The bacterial DUF1653 domain-containing protein presents a chemically mixed site, where greasy side chains and exposed backbone lie among glutamates and arginines. A binder has to cover the nonpolar parts without stranding the charges beside them. The structures and binding changes described here all came from computation, and none was measured at the bench.

Target sequence: MSDDNTASTADGESFGVEPGTYRHFKGARYEVIGVGRHSETEEPYVFYQTTTTPPTSWVRPLVMFVEPVSRDGYEGPRFARVEDAAD

Starting nanobody: QVQLVESGGGLVQAGGSLRLSCAASGSFDRILLMGWYRQAPGKERELVAAIVSDGYRKYADSVKGRFTISRDNAKNTVYLQMNSLKPEDTAVYYCNFVVTSIISGRRYDYVYWGKGTPVTVSS

The two are predicted to dock like this:
């Protein structure tokens, strides 16, 4: 590793995106199933699904999944982890 | 309560170099992504480079081979080495951290921005 000699994987680095419910900045909910690396480029991709029946499955680069968005009065990540619904 | 402090911007002639730094202070549980964005007048803010928590680095096509992102995880600091600067690199450069905090057992993701550091590349 000649670049920055990253210790980024030293602790068994999680990607920080975990399975669970995420909300897209436009409001739709998705279920994150997991994160994997592209086997040749090593870029991490988020695998997620719509909440419909049947679900539609998607993948997206992790960088784009969490990228900042400033649109339509929203300022935050493109997909944000959501807490369980309150009563 | 995360504050990002940028430094290293300024005026430079075309072909020159600058090194930007951005340090995070405050409280959070982990960093998901550190990045650099830039915004030129009349344009939208665009990604320049990002490094994700696992060490993967992504660059805009316009800066590949000229800019290098790096980090010092012990100091919660991200760097951008900008070489072979061109007038079209003129912009305000913003650092960005995407972080996770655990509050009352629940996980929340937050986005923080620096104030921006102007970079002007003269011909």

Both chains are numbered sequentially, without an antibody numbering scheme. Each variant was built on, and compared with, the best design so far, called the reference.

## Variant 1: Y56R

The binder's Y56, in CDR2, lay against target E42, E43 and P44. With arginine there, predicted affinity was about the same. R56 hydrogen-bonded to the backbone of target T41 and E42, but it also approached the like charge of R37, whose salt bridge to binder D54 disappeared. These effects may have cancelled.

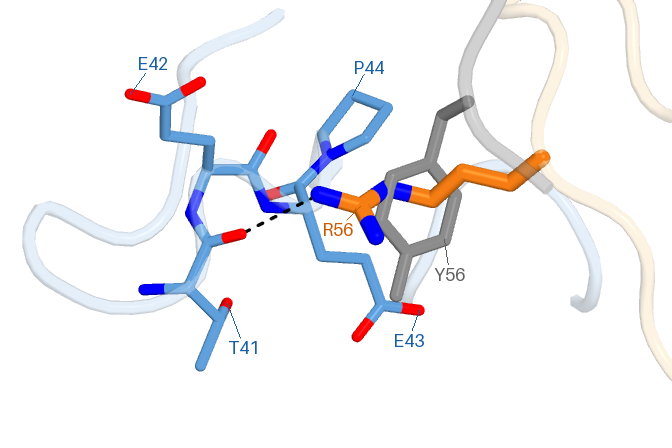
Y56R beside target T41 to P44, with the old side chain gray, the new one orange and target residues blue. Dashes in these pictures mark polar contacts in a single prediction; the text goes by what most predictions agree on, which may be fewer bonds.

## Variant 2: S53N and V98M

In CDR2, S53 hydrogen-bonded to the backbone of target S14 and F15, while V98 in CDR3 only grazed target V66. Computed binding went down. M98 reached V66 and P77, but N53 merely rested against F15. The lost hydrogen bonds may have been the cost, though the two changes were not separated.

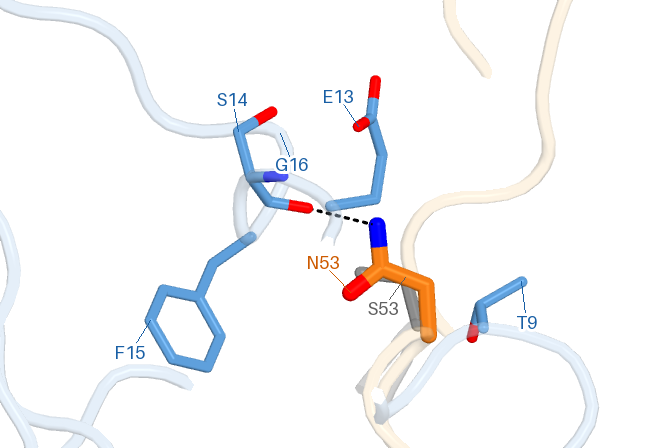
S53N near target S14, F15 and G16.

## Variant 3: L32Q and D54H

L32, in CDR1, touched target G16. D54 contacted target S8 and F15 and formed the salt bridge with R37. The pair made no appreciable difference to predicted affinity. Q32 added a hydrogen bond to the G16 backbone, and H54 settled against F15 and P44, so the salt bridge appeared replaceable.

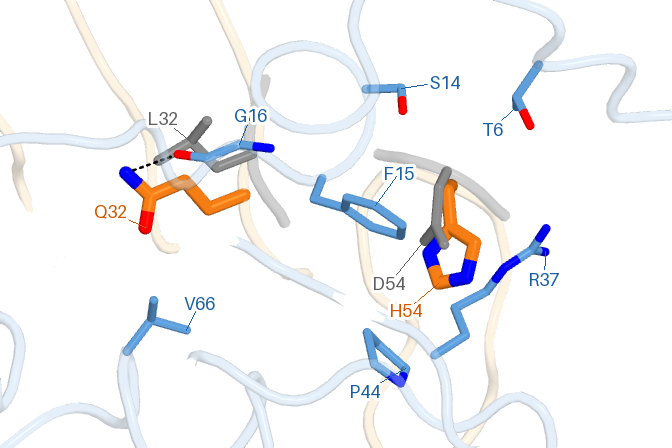
D54H and L32Q with target F15, G16, R37 and P44.

## Variant 4: G55L and Y110R

G55, in CDR2, just brushed target S8, and Y110, in CDR3, had no consistent partner. The result was a predicted gain, and this variant became the reference. L55 lay against target F15 and R37, with its backbone hydrogen-bonded to R37. The pose shifted, bringing binder V52 and S53 against F15, although S53 lost its bond to that residue's backbone. Since R110 also stayed clear of the target, better burial of F15 is the likelier explanation, but neither change was tested alone.

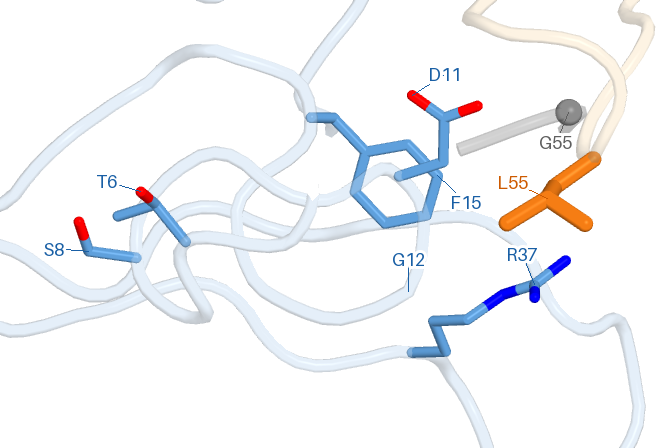
G55L near target S8, F15 and R37.

## Variant 5: N96F

N96, at the base of CDR3, sat against target P68. Replacing it sent computed binding up, and F96 was carried forward in the new reference. The phenylalanine met the same proline, whose nonpolar ring probably suited it better than it did an amide. Binder V98 now joined it there, D109 reached target A80, and R30 hydrogen-bonded to the backbone of target D11.

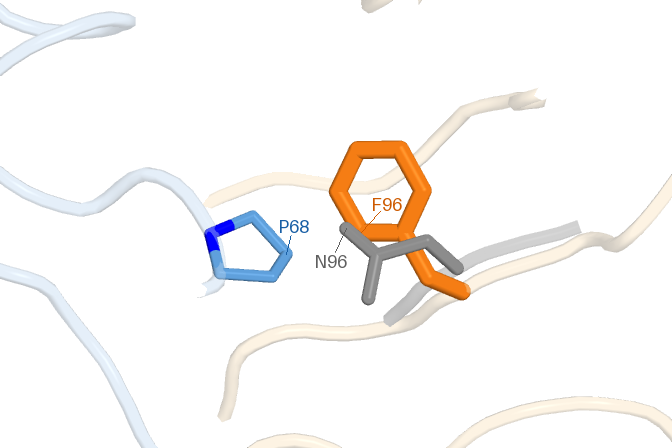
N96F against target P68.

## Variant 6: L33F and R107L

L33, in CDR1, covered target V63 and V66. R107, in CDR3, formed a salt bridge with target E18, close to the like charge of R81. Predicted affinity was far lower. F33 still touched both valines, but L107 gave up the salt bridge, and binder V52 came off target L62. Leaving E18 unpaired, crowding the valines with a larger side chain, or both could have been responsible.

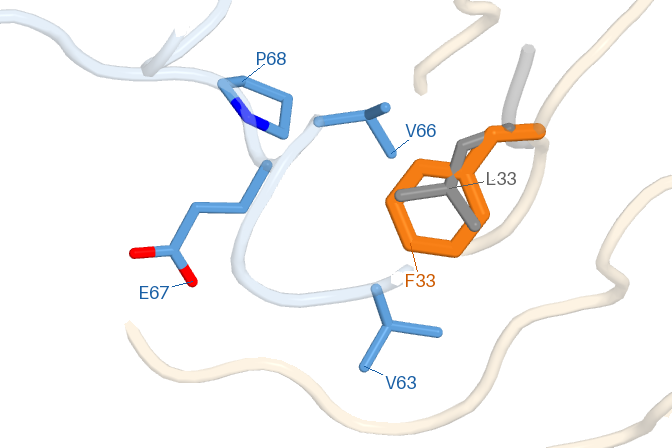
L33F beside target V63, V66, E67 and P68.

## Variant 7: V111A

The binder's V111, in CDR3, contacted target P68, G76 and P77. Trimming it left computed binding essentially level. A111 kept P68 and G76 and made a main-chain hydrogen bond with E75, while binder V98 took over P77, perhaps compensating for the smaller side chain.

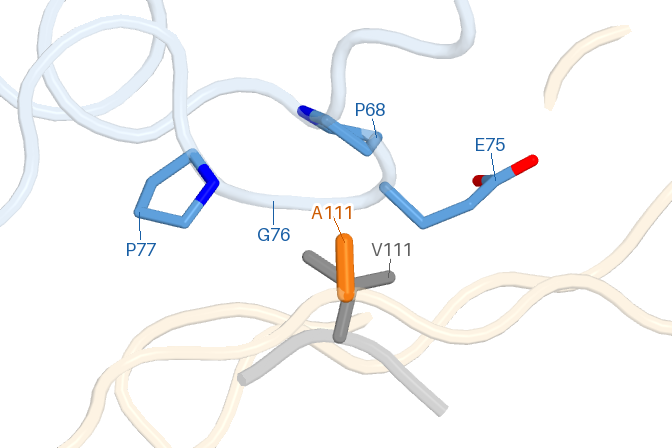
V111A with target P68, E75, G76 and P77.

## Variant 8: D109Y

In CDR3, D109 rested against target A80 and hydrogen-bonded to the backbone of R81. Tyrosine brought a predicted loss. Yet Y109 lay along target Y22, P77, A80 and R81 and hydrogen-bonded to Y22 and the G16 backbone. This broader contact apparently could not replace the aspartate's backbone bond, or perhaps its negative charge near R81.

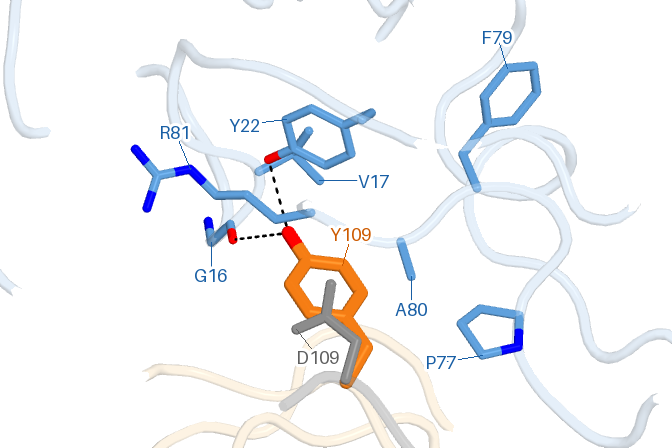
D109Y among target G16, Y22, P77, A80 and R81.

## Variant 9: D109L

The same aspartate, with its hold on target A80 and R81, was changed to leucine. Computed binding went down sharply. L109 lay against target V66 and P77 instead and made no hydrogen bond. Both replacements had lost the bond to the R81 backbone, and tyrosine's alternative polar contacts may explain why it suffered less.

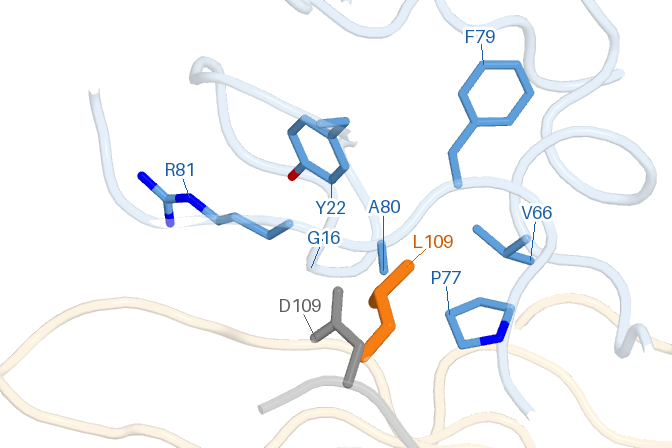
D109L with target V66, P77, A80 and R81.

## Variant 10: R30M and S53R

R30, in CDR1, touched target D11, F15 and G16, holding D11 by a salt bridge and a bond to its backbone. S53 lay against F15. Neither a predicted gain nor a loss emerged. M30 kept only G16, while R53 stayed on F15 and paired with target E13, so one salt bridge may have stood in for another.

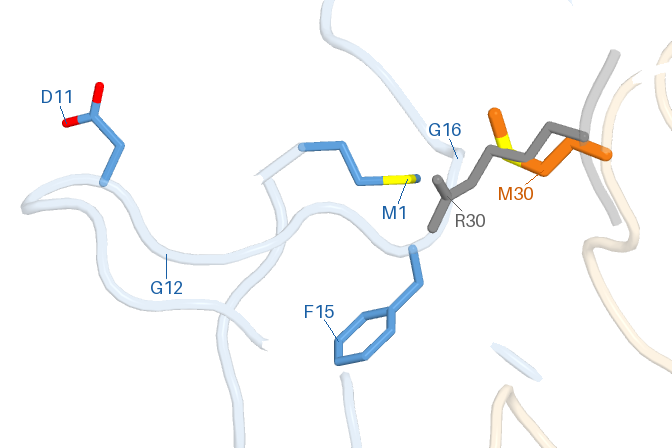
R30M near target D11, F15 and G16.

## Variant 11: I31V

I31, in CDR1, made no lasting contact with the target. Predicted affinity hardly moved when it was shortened. V31 was likewise out of contact, and although binder R30 lost its bond to the backbone of target D11, that seemed to matter little.

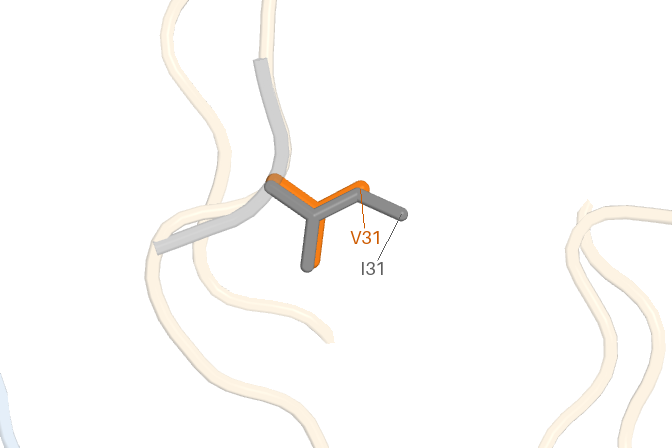
I31V, with no target residue near enough to draw.

## Variant 12: L55I and F96L

The binder's L55 lay against target F15 and R37, and F96 against P68. Computed binding held steady. I55 and L96 kept those partners, though binder V98 slipped off P68. Nonpolar character seemed to count for more than exact shape at these positions.

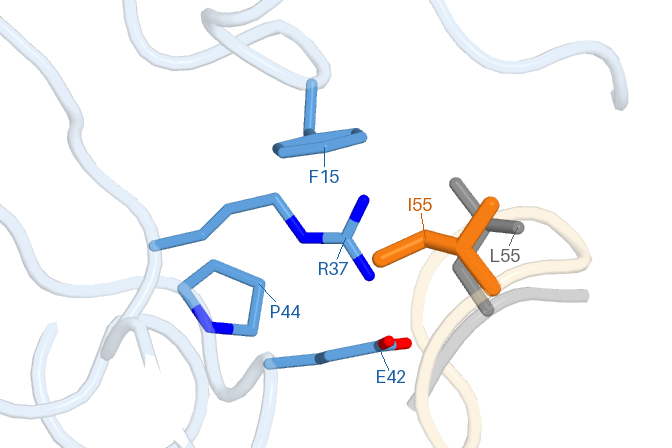
L55I beside target F15, R37, E42 and P44.

## Variant 13: Y108L

Y108, in CDR3, had no regular partner on the target. With leucine, predicted affinity stayed much as it was. L108 found no partner either, and the surrounding interface was undisturbed.

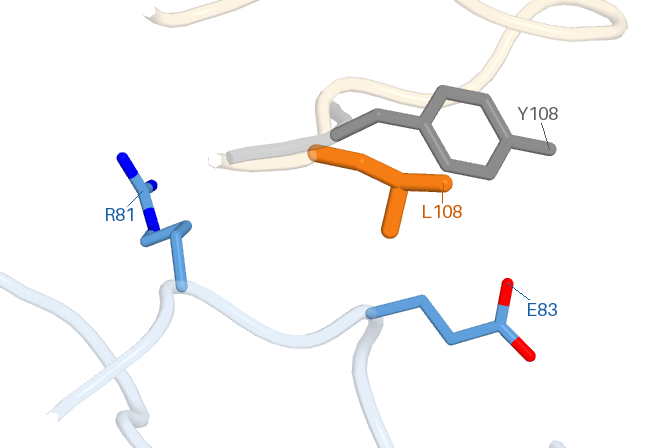
Y108L with target R81 and E83 nearby.

## Variant 14: Y108R

The same unengaged tyrosine was changed to arginine. There was no clear movement in computed binding. R108 formed no stable pair with nearby target E83, suggesting that this side chain lay outside the working interface.

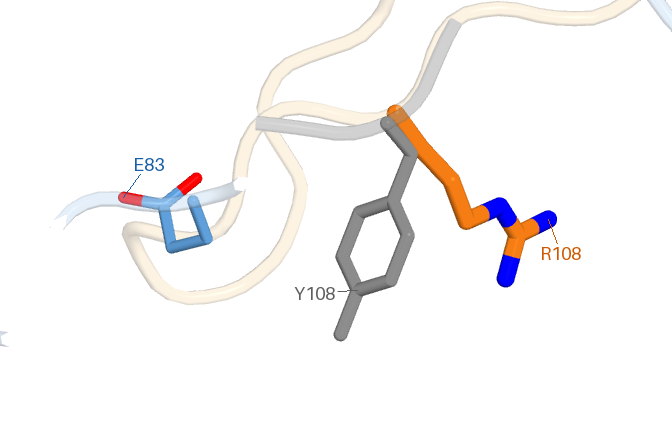
Y108R near target E83.

## Variant 15: R30D and T100I

R30 still engaged target D11, F15 and G16, whereas T100, in CDR3, had no persistent contact. Predicted affinity was higher, and the pair entered the reference. D30 let go of the target, and I100 only skimmed G16. Binder R107 gained hydrogen bonds to the G16 backbone and, through its own backbone, to target E83. CDR3 may have been better seated, but the G16 bond had also appeared in neutral variants, and the contacts do not fully explain the result.

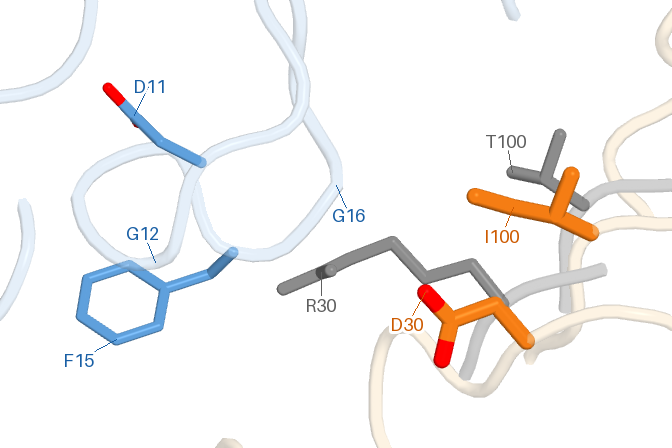
R30D and T100I near target D11, F15 and G16.

## Variant 16: F96N and V111F

F96 and V111 both touched target P68, with V111 extending to G76 and P77. A large predicted loss followed. N96 remained by P68, but F111 kept only P77. Binder V98 left P68, L33 left target V66, and L55 lost its backbone bond to R37. The return to asparagine probably undid the earlier gain, and the bulk at 111 may have compounded it.

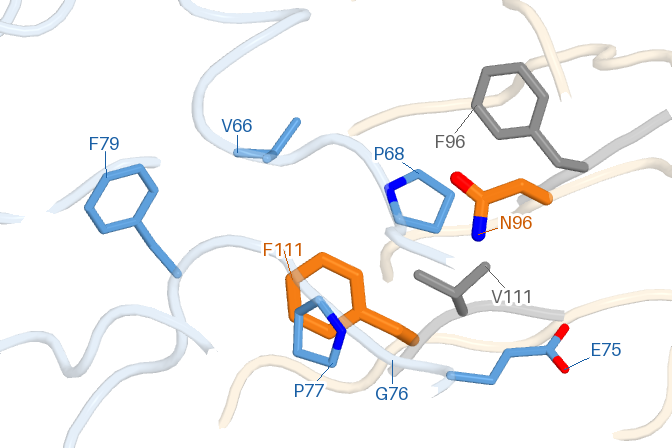
V111F and F96N with target V66, P68, G76 and P77.

## What the target wants

The best design was variant 15, carrying R30D, G55L, N96F, T100I and Y110R. Its modelled interface was confident, and its predicted affinity far higher than at the start.

Final nanobody: QVQLVESGGGLVQAGGSLRLSCAASGSFDDILLMGWYRQAPGKERELVAAIVSDLYRKYADSVKGRFTISRDNAKNTVYLQMNSLKPEDTAVYYCFFVVISIISGRRYDRVYWGKGTPVTVSS

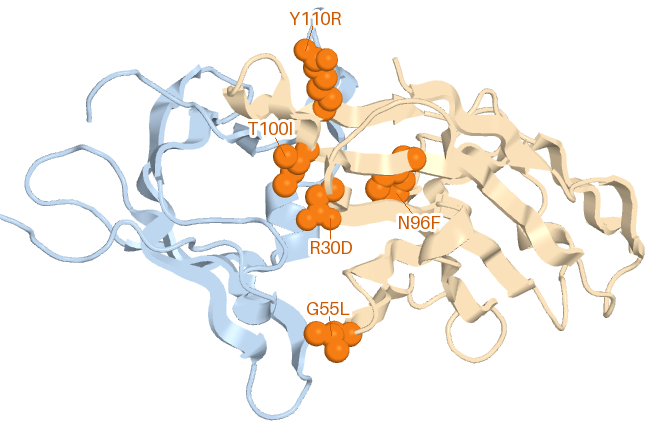
The final complex, with the target pale blue, the binder pale orange and the changed side chains as orange spheres.

The predictions favor nonpolar cover over two parts of the target. Around P68, that means phenylalanine or leucine at binder position 96, supported by V98, framework Y37 and W113, and a compact valine or alanine at 111. At F15, it means leucine or isoleucine at 55, alongside V52 and S53. Binder L33, V52 and K58 also cover the target's helical stretch from L62 to V66, while Y56 lies along E42 to P44.

Among polar contacts, the predictions favor keeping binder D109 at the backbone of target R81 and, less certainly, R107 paired with target E18. Binder positions 31 and 108 tolerated the changes tried, and the salt bridges from 30 and 54 appeared dispensable. The things to avoid are tyrosine or leucine at 109 and asparagine at 96. Phenylalanine at 33 or 111, leucine at 107, asparagine at 53 and methionine at 98 are also suspect, although each was tried only alongside another change.